# Reading the interface between a minibinder and a transposase

The starting design was a 66-residue minibinder that rested a helix, a strand and a long loop against its target, an IS200/IS605 family transposase from Bacillota.

Target sequence: MKKDEYRRTNTTVSLLNYHFVFCPRYRRKIFDLADVEEYFRNLVAEVCGQHDLQILAMECHHDHVHLFVSAPPTTAPYEIMKWIKSATSRKIRMQFPALKSMSALWTRSYFVSTAGNVSSAAIQNYVETQKTRP

Starting design: VKLSEDMKDLIQVLKDDGLISEGPVIVVADELLEGEEGTPEYFFKNPRPYLVYLDKDGNVQVERVQ

Structure prediction before any mutation:
Amino acid sequence: MKKDEYRRTNTTVSLLNYHFVFCPRYRRKIFDLADVEEYFRNLVAEVCGQHDLQILAMECHHDHVHLFVSAPPTTAPYEIMKWIKSATSRKIRMQFPALKSMSALWTRSYFVSTAGNVSSAAIQNYVETQKTRP
Amino acid sequence: VKLSEDMKDLIQVLKDDGLISEGPVIVVADELLEGEEGTPEYFFKNPRPYLVYLDKDGNVQVERVQ
């Protein structure tokens, strides 16, 4: 097997899988408010559909989100965060009066990790099990 | 490296969820700009990567990636 063929395997010609973690400003427990999680999930699905992103897993804890998405290699992780944070911040603050006083819903920071050469099933299981931790 | 409150909050979440204990991770944060809140573009004017990890004593360390 030639090294050049190795470089054209799953990481260079396949979709990239990103694990994101991000928080509301002030670690506000926005997902404890009724209907916020459902509305957020629908918005994220809409944004992902607009940008050729596939949601592999998403868990909304009280004050943070784990999001696992599959994206084209030409889409930078900061673009994904910009699209999701911008759309959800504006629409959630307009929809929920308790959150309207926030000038922005999310902080400007996020965790990102790639899973291109790592088992996506292991990362997906990790994300899905965060909701059941005490 | 001097950490913003937003960075400290995220890092504590990552620590509590066990993401840092498995080795160094990348956190992206915008450079220190305040005051343009409420616009769609305020989130990422100057994003910078940071390496975040636990030292041998369990203390969080943060280093700028270049």
């Amino acid at each position: 097997m030639k090294k050049d063929e190795y470089r054209r395997t799953n990481t260079t010609v396949s979709l990239l899988n990103y694990h994101f973690v991000f928080c509301p400003r002030y670690r506000r427990k926005i997902f404890d408010l009724a209907d916020v999680e459902e509305y957020f999930r629908n918005l994220v699905a809409e944004v992902c559909g607009q940008h050729d992103l596939q949601i592999l897993a998403m868990e909304c804890h009280h004050d943070h989100v784990h999001l696992f998405v599959s994206a084209p290699p030409t889409t930078a992780p900061y673009e994904i965060m910009k699209w999701i944070k911008s759309a959800t911040s504006r629409k959630i603050r307009m929809q929920f009066p308790a959150l309207k006083s926030m000038s922005a819903l999310w902080t400007r920071s996020y965790f990102v990790s790639t899973a291109g050469n790592v088992s996506s099933a292991a990362i997906q299981n990790y994300v899905e099990t965060q909701k059941t931790r005490p | 490296v001097k950490l913003s409150e937003d960075m400290k909050d995220l890092i504590q979440v990552l620590k509590d969820d066990g993401l840092i204990s498995e080795g160094p991770v990348i956190v992206v944060a915008d450079e220190l700009l305040e005051g343009e809140e409420g616009t769609p573009e305020y989130f990422f004017k100057n994003p910078r990567p940071y390496l975040v990890y636990l030292d041998k004593d369990g203390n969080v360390q943060v280093e700028r990636v270049q």

Every structure and outcome here was computed, and none was confirmed by experiment.

The binder's helix laid Leu10 and Leu14 over target Val21, while its Asp17 hydrogen-bonded to target His64 and His66. Binder Ile26 and Val28 paired backbone to backbone with target Val112 and Tyr110, and binder Asp30 formed a salt bridge with target Arg108. In the binder's loop, Phe43 and Phe44 leaned on the target helix around Lys82 and Lys85.

## 1. Positions 7 and 30

With leucine in place of both Met7 and Asp30, the first candidate was disfavored by the calculation. Position 7 only grazed target Ser109 either way. Binder Leu30 still lay against target Arg108 but could not pair with its charge. The lost salt bridge was a plausible cause, though the mutations were not tested separately. The starting design remained the current lead.

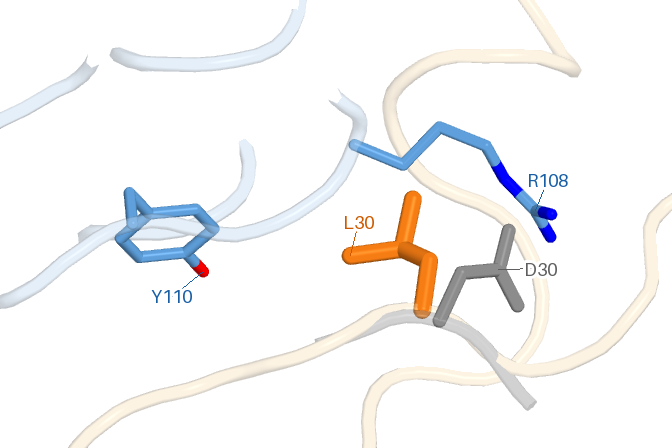
Leucine in place of Asp30 near target Arg108 and Tyr110, with the old side chain gray, the new one orange and target residues blue. Throughout, dashed lines are the polar contacts of just the one model drawn; some don't hold up in repeat predictions, and the text doesn't count them.

## 2. Positions 9 and 30

Arginine in place of Asp9, together with leucine in place of Asp30, was strongly disfavored. Binder Asp9 had rested on target Arg27. Arginine kept that contact, reached target Cys23 and hydrogen-bonded to the backbones of Pro24 and Asp63, but the binder shifted and position 30 again lost its salt bridge. A positive charge beside target Arg27 may have added to the cost.

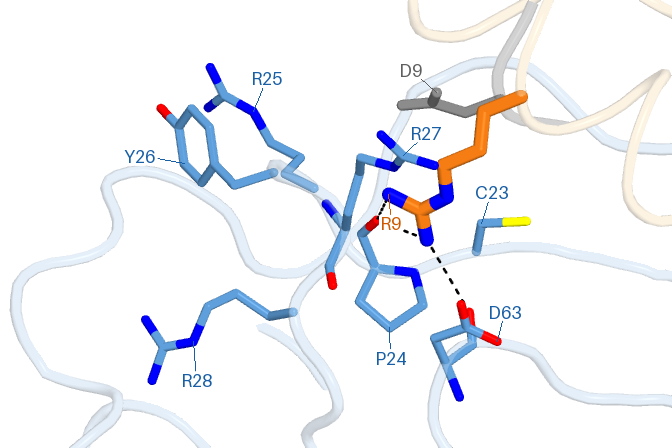
Arginine in place of Asp9, with target Cys23 through Arg28 and Asp63.

## 3. Positions 40 and 44

Glutamate in place of Pro40 and tyrosine in place of Phe44 made the design more likely to bind, by the model. Position 40 hardly met the target in either form. Binder Phe44 had touched target Met81 and Lys82; tyrosine also reached Tyr78, Arg108 and Tyr110, and hydrogen-bonded to Lys85 and the Arg108 backbone. A ring bearing a hydroxyl seemed to suit this partly polar surface. This candidate became the current lead.

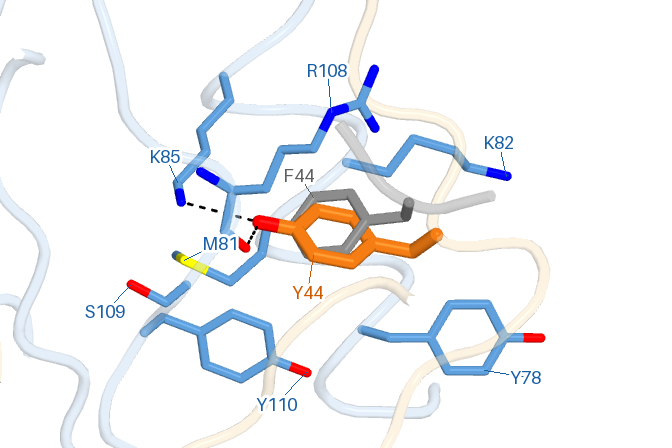
Tyrosine in place of Phe44, among target residues including Tyr78, Lys85 and Arg108.

## 4. Positions 6 and 26

The calculation was essentially indifferent to serine in place of Asp6 with tyrosine in place of Ile26. Serine stayed against target Thr107 and added hydrogen bonds to it and Ser109. Position 26 held target Val112 through its backbone, which either residue could supply. The extra hydrogen bonds brought no clear advantage, and neither mutation was kept.

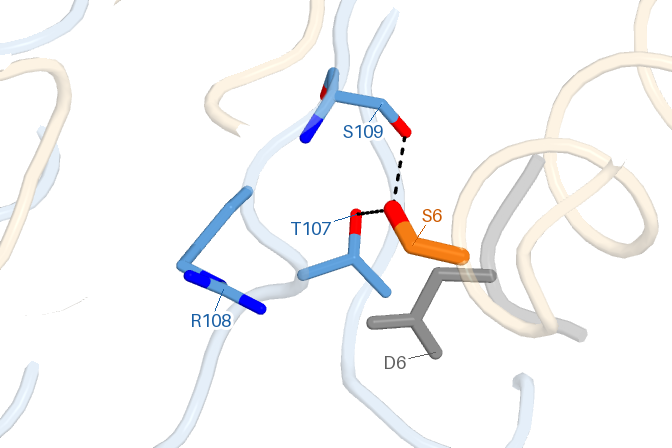
Serine in place of Asp6, beside target Thr107, Arg108 and Ser109.

## 5. Positions 10 and 44

A candidate with isoleucine in place of Leu10 and phenylalanine in place of Tyr44 was less likely to bind than the current lead, by the model. Isoleucine preserved the contacts with target Val21, Ser109 and Tyr110. Phenylalanine covered less of the target and lost the hydrogen bonds to Lys85 and the Arg108 backbone. That again suggested a useful hydroxyl, although isoleucine's different shape could have contributed.

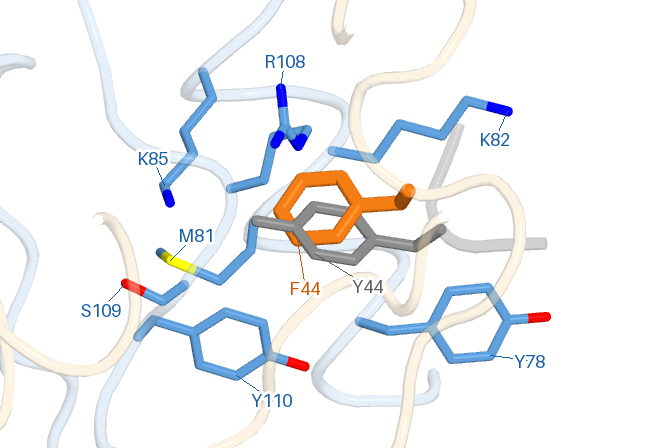
Phenylalanine in place of Tyr44, with target residues including Lys82, Lys85 and Tyr110.

## 6. Positions 38 and 43

The calculation favored aspartate in place of Gly38 combined with tyrosine in place of Phe43. Glycine had made no lasting contact, whereas aspartate formed salt bridges with target Arg25 and Arg108. In the current lead, Phe43 had only skimmed the target; tyrosine settled against its Lys85, Ser89 and Trp106 and hydrogen-bonded to Ser89. Charge pairing, a better seated ring or both could explain the gain. Both mutations were carried forward.

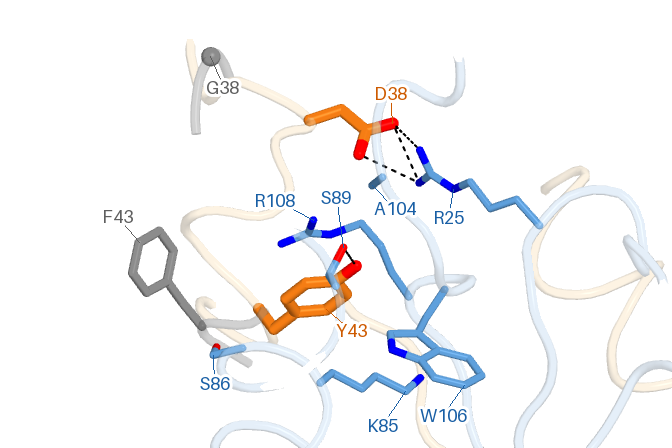
Tyrosine in place of Phe43 and aspartate in place of Gly38, near target Arg25, Ser89, Trp106 and Arg108.

## 7. Positions 26 and 29

Threonine in place of Ile26, paired with aspartate in place of Ala29, was disfavored. Threonine kept the backbone bond to target Val112 and added some packing, while aspartate touched target Ser109 as alanine had. These local contacts did not explain the result. Farther away, binder Asp6 lost its salt bridge to target Arg25, and binder Asp9 let go of target Tyr26.

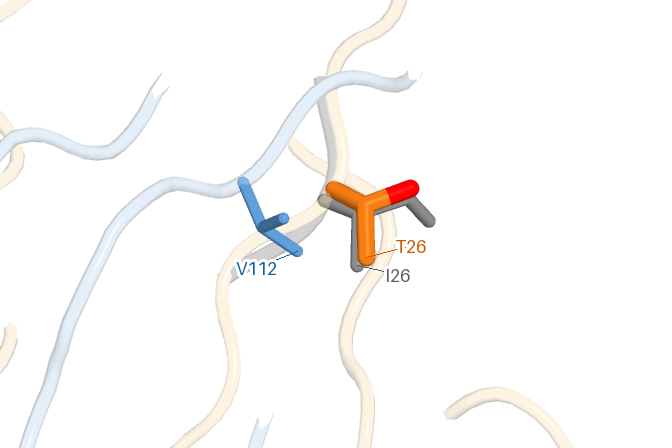
Threonine in place of Ile26, next to target Val112.

## 8. Positions 27 and 47

With glutamate in place of Val27 and arginine in place of Pro47, binding became far less likely, by the model. Valine had only brushed the target strand; glutamate made a backbone bond with target Val112, and position 47 stayed on target Tyr78. However, the binder moved, and its Asp6 lost bonds to target Arg25, Arg108 and Ser109. New charges in the binder's strands may have disturbed its seating.

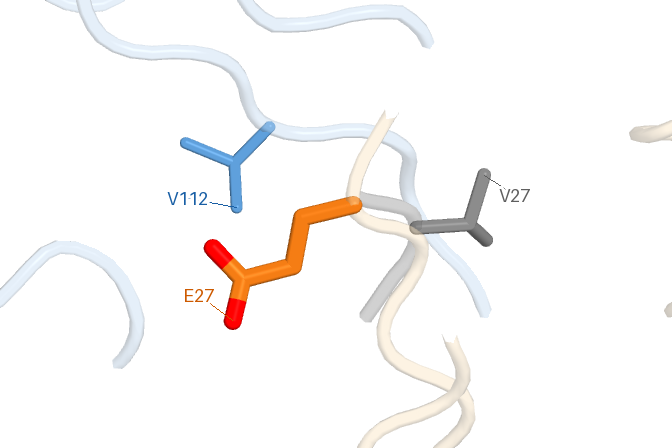
Glutamate in place of Val27 near target Val112, with the old binder laid onto the new pose.

## 9. Positions 30 and 40

The calculation disfavored asparagine in place of Asp30 with proline in place of Glu40. Neutral asparagine gave up the salt bridge to target Arg108. In the current lead, Glu40 had come to hydrogen-bond with target Ser89 and pair with Arg93, whereas proline merely touched target Ser86. Each mutation removed an acid facing an arginine, so either could have been responsible.

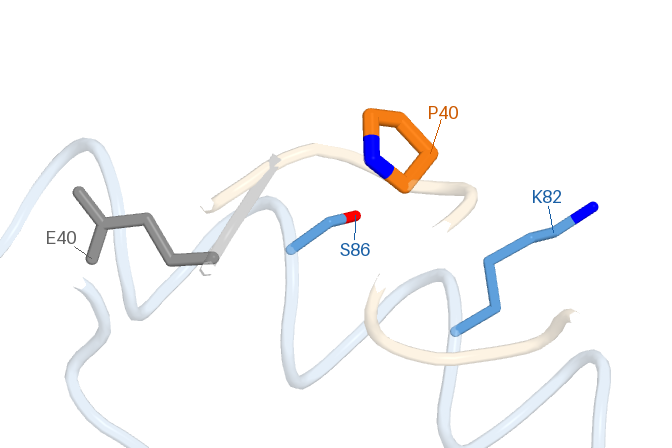
Proline in place of Glu40 near target Lys82 and Ser86, with the old binder laid onto the new pose.

## 10. Positions 17 and 47

Threonine in place of Asp17 and phenylalanine in place of Pro47 left the design much less likely to bind, by the model. Threonine touched target His64 but lacked aspartate's hydrogen bonds to His64 and His66. Position 47 traded target Tyr78 for Arg108 and Tyr110, while binder Asp38 lost its salt bridge to target Arg25. Both the histidine bonds and proline's rigidity may have mattered.

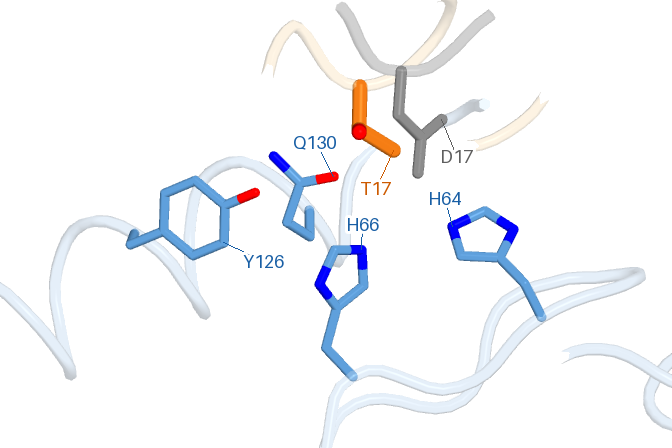
Threonine in place of Asp17, with target His64, His66, Tyr126 and Gln130.

## 11. Positions 9 and 10

Next came serine in place of Asp9 and tyrosine in place of Leu10, which the calculation strongly disfavored. Serine lost the hydrogen bond to the target Tyr26 backbone and scarcely reached Arg27. Tyrosine retained leucine's contacts and even bonded to the backbones of target Val21 and Phe111. Perhaps the large polar ring suited this greasy patch poorly, or the loss at position 9 outweighed those additions.

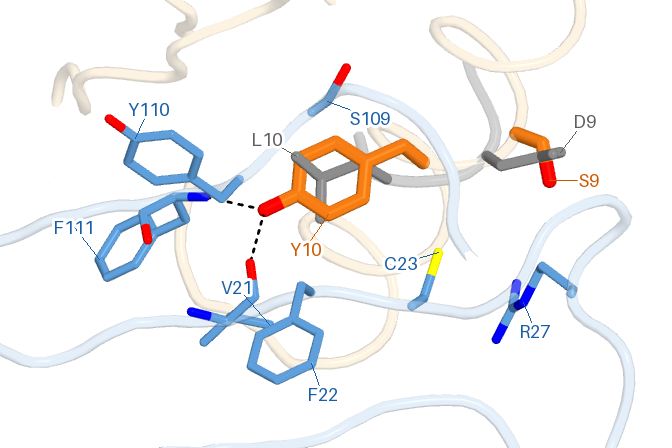
Tyrosine in place of Leu10 and serine in place of Asp9, near target Val21, Cys23, Arg27 and Phe111.

## 12. Positions 14 and 28

Arginine in place of Leu14, alongside alanine in place of Val28, was heavily disfavored. Leucine had covered target Val21 and Phe111; arginine kept only Phe111 and brought a charge to a hydrophobic surface. Alanine preserved both the backbone bond and the packing with target Tyr110. Position 14 therefore looked the likelier cause, though alanine also tends to support strands less well than valine.

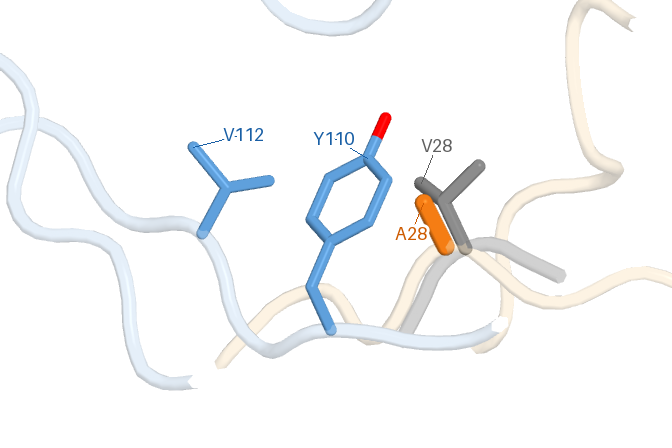
Alanine in place of Val28, beside target Tyr110 and Val112.

## 13. Positions 6 and 32

By the model, phenylalanine in place of Asp6 and valine in place of Leu32 made binding less likely. Phenylalanine forfeited the salt bridge to target Arg25, the contact with Thr107 and the hydrogen bond to the Arg108 backbone. Valine rested on target Arg108 as leucine had. The likelier problem was a bulky nonpolar ring in a charged neighborhood.

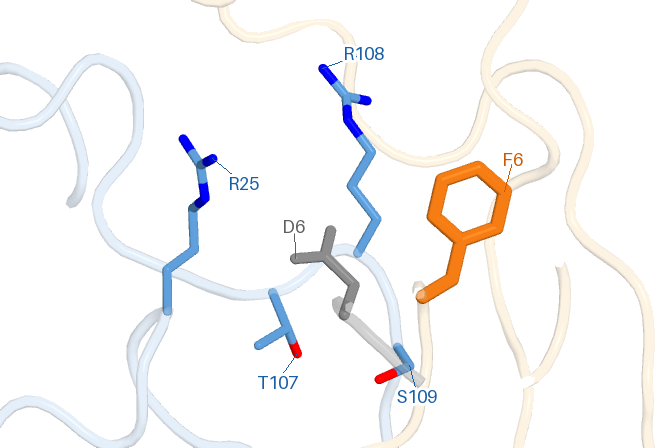
Phenylalanine in place of Asp6, with target Arg25 and Thr107 through Ser109.

## 14. Positions 29 and 42

Histidine in place of Ala29, with serine in place of Tyr42, was favored by the calculation. Alanine had simply touched target Ser109; histidine hydrogen-bonded to it and lay against Arg108. Serine kept position 42's backbone bond to target Arg108 and added a side-chain bond. Either polar group may have helped, and this candidate became the current lead.

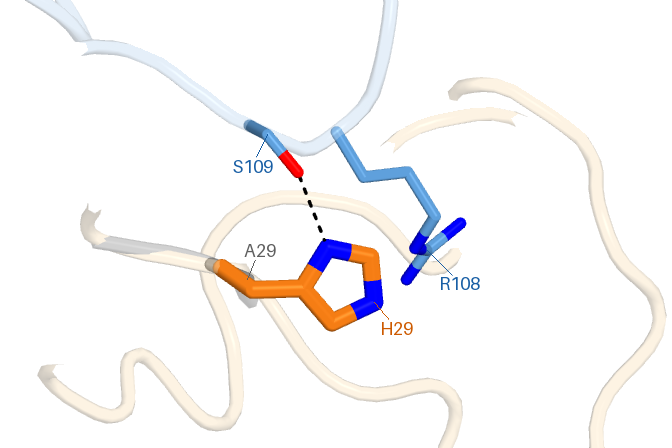
Histidine in place of Ala29, beside target Arg108 and Ser109.

## 15. Positions 9 and 30

Leucine in place of Asp9 and asparagine in place of Asp30 left the design about as likely to bind, by the model. Leucine exchanged a hydrogen bond to the target Tyr26 backbone for packing on Cys23 and Tyr26. Asparagine retained the backbone bonds to target Arg108. The current lead's Asp30 no longer formed a salt bridge, which may explain why losing its charge was tolerated here. Neither mutation was kept.

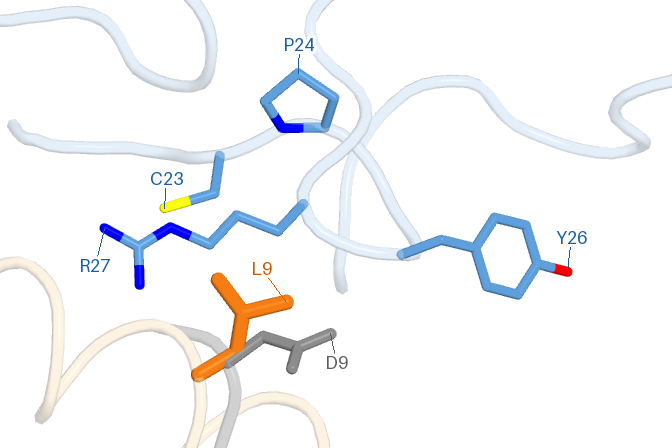
Leucine in place of Asp9, with target Cys23, Pro24, Tyr26 and Arg27.

## 16. Positions 13 and 43

The calculation disfavored serine in place of Val13 with phenylalanine in place of Tyr43. Valine had nestled against target Cys23, Arg27 and His64; serine hydrogen-bonded to Arg27 but packed only against His64. Phenylalanine kept the ring's contacts yet lost the hydrogen bond to the target Trp106 backbone. Either reduced packing or the missing hydroxyl could have been costly, and the current lead stood.

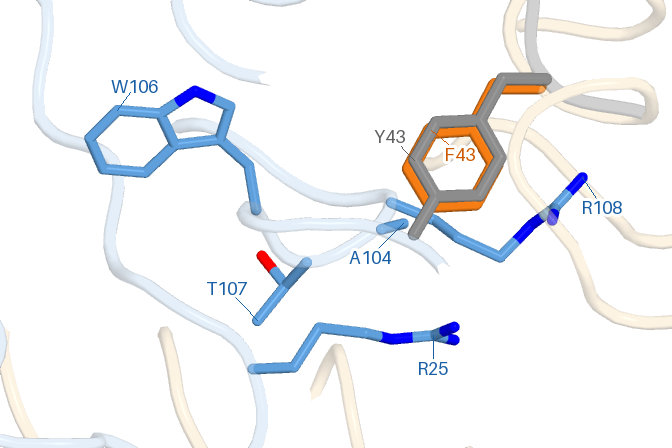
Phenylalanine in place of Tyr43, near target Arg25, Ala104, Trp106, Thr107 and Arg108.

## What the predictions favored

The best design overall was candidate 14: VKLSEDMKDLIQVLKDDGLISEGPVIVVHDELLEGEEDTEESYYKNPRPYLVYLDKDGNVQVERVQ

It differed from the start by His29, Asp38, Glu40, Ser42, Tyr43 and Tyr44, and was far more likely to bind, by the model.

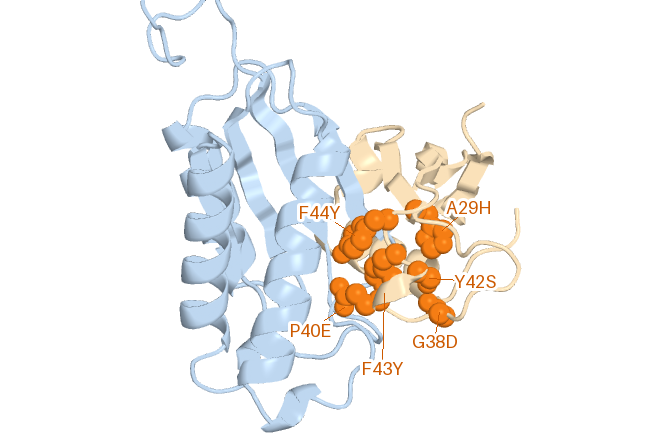
The whole final complex, with the target pale blue, the binder pale orange and side chains that differ from the start as orange spheres.

Because mutations came in pairs, preferences at single positions remained inferences. The predictions favored a hydrophobic helix face, with binder Leu10, Val13 and Leu14 covering target Val21, Cys23 and Phe111, and binder Asp17 engaging target His64 and His66. Alongside it, binder positions 26, 28 and 30 paired with the target's backbone.

Around that center, they favored acids at binder positions 6, 38 and 40, facing target Arg25, Arg108 and Arg93. They also favored hydrogen-bonding side chains at binder positions 29 and 42, and tyrosine over phenylalanine at 43 and 44.

The changes to avoid, by the model, were charged or polar residues on the hydrophobic helix face, arginine beside target Arg27, new charges in the binder's strands, and replacement of binder Asp17 or Pro47.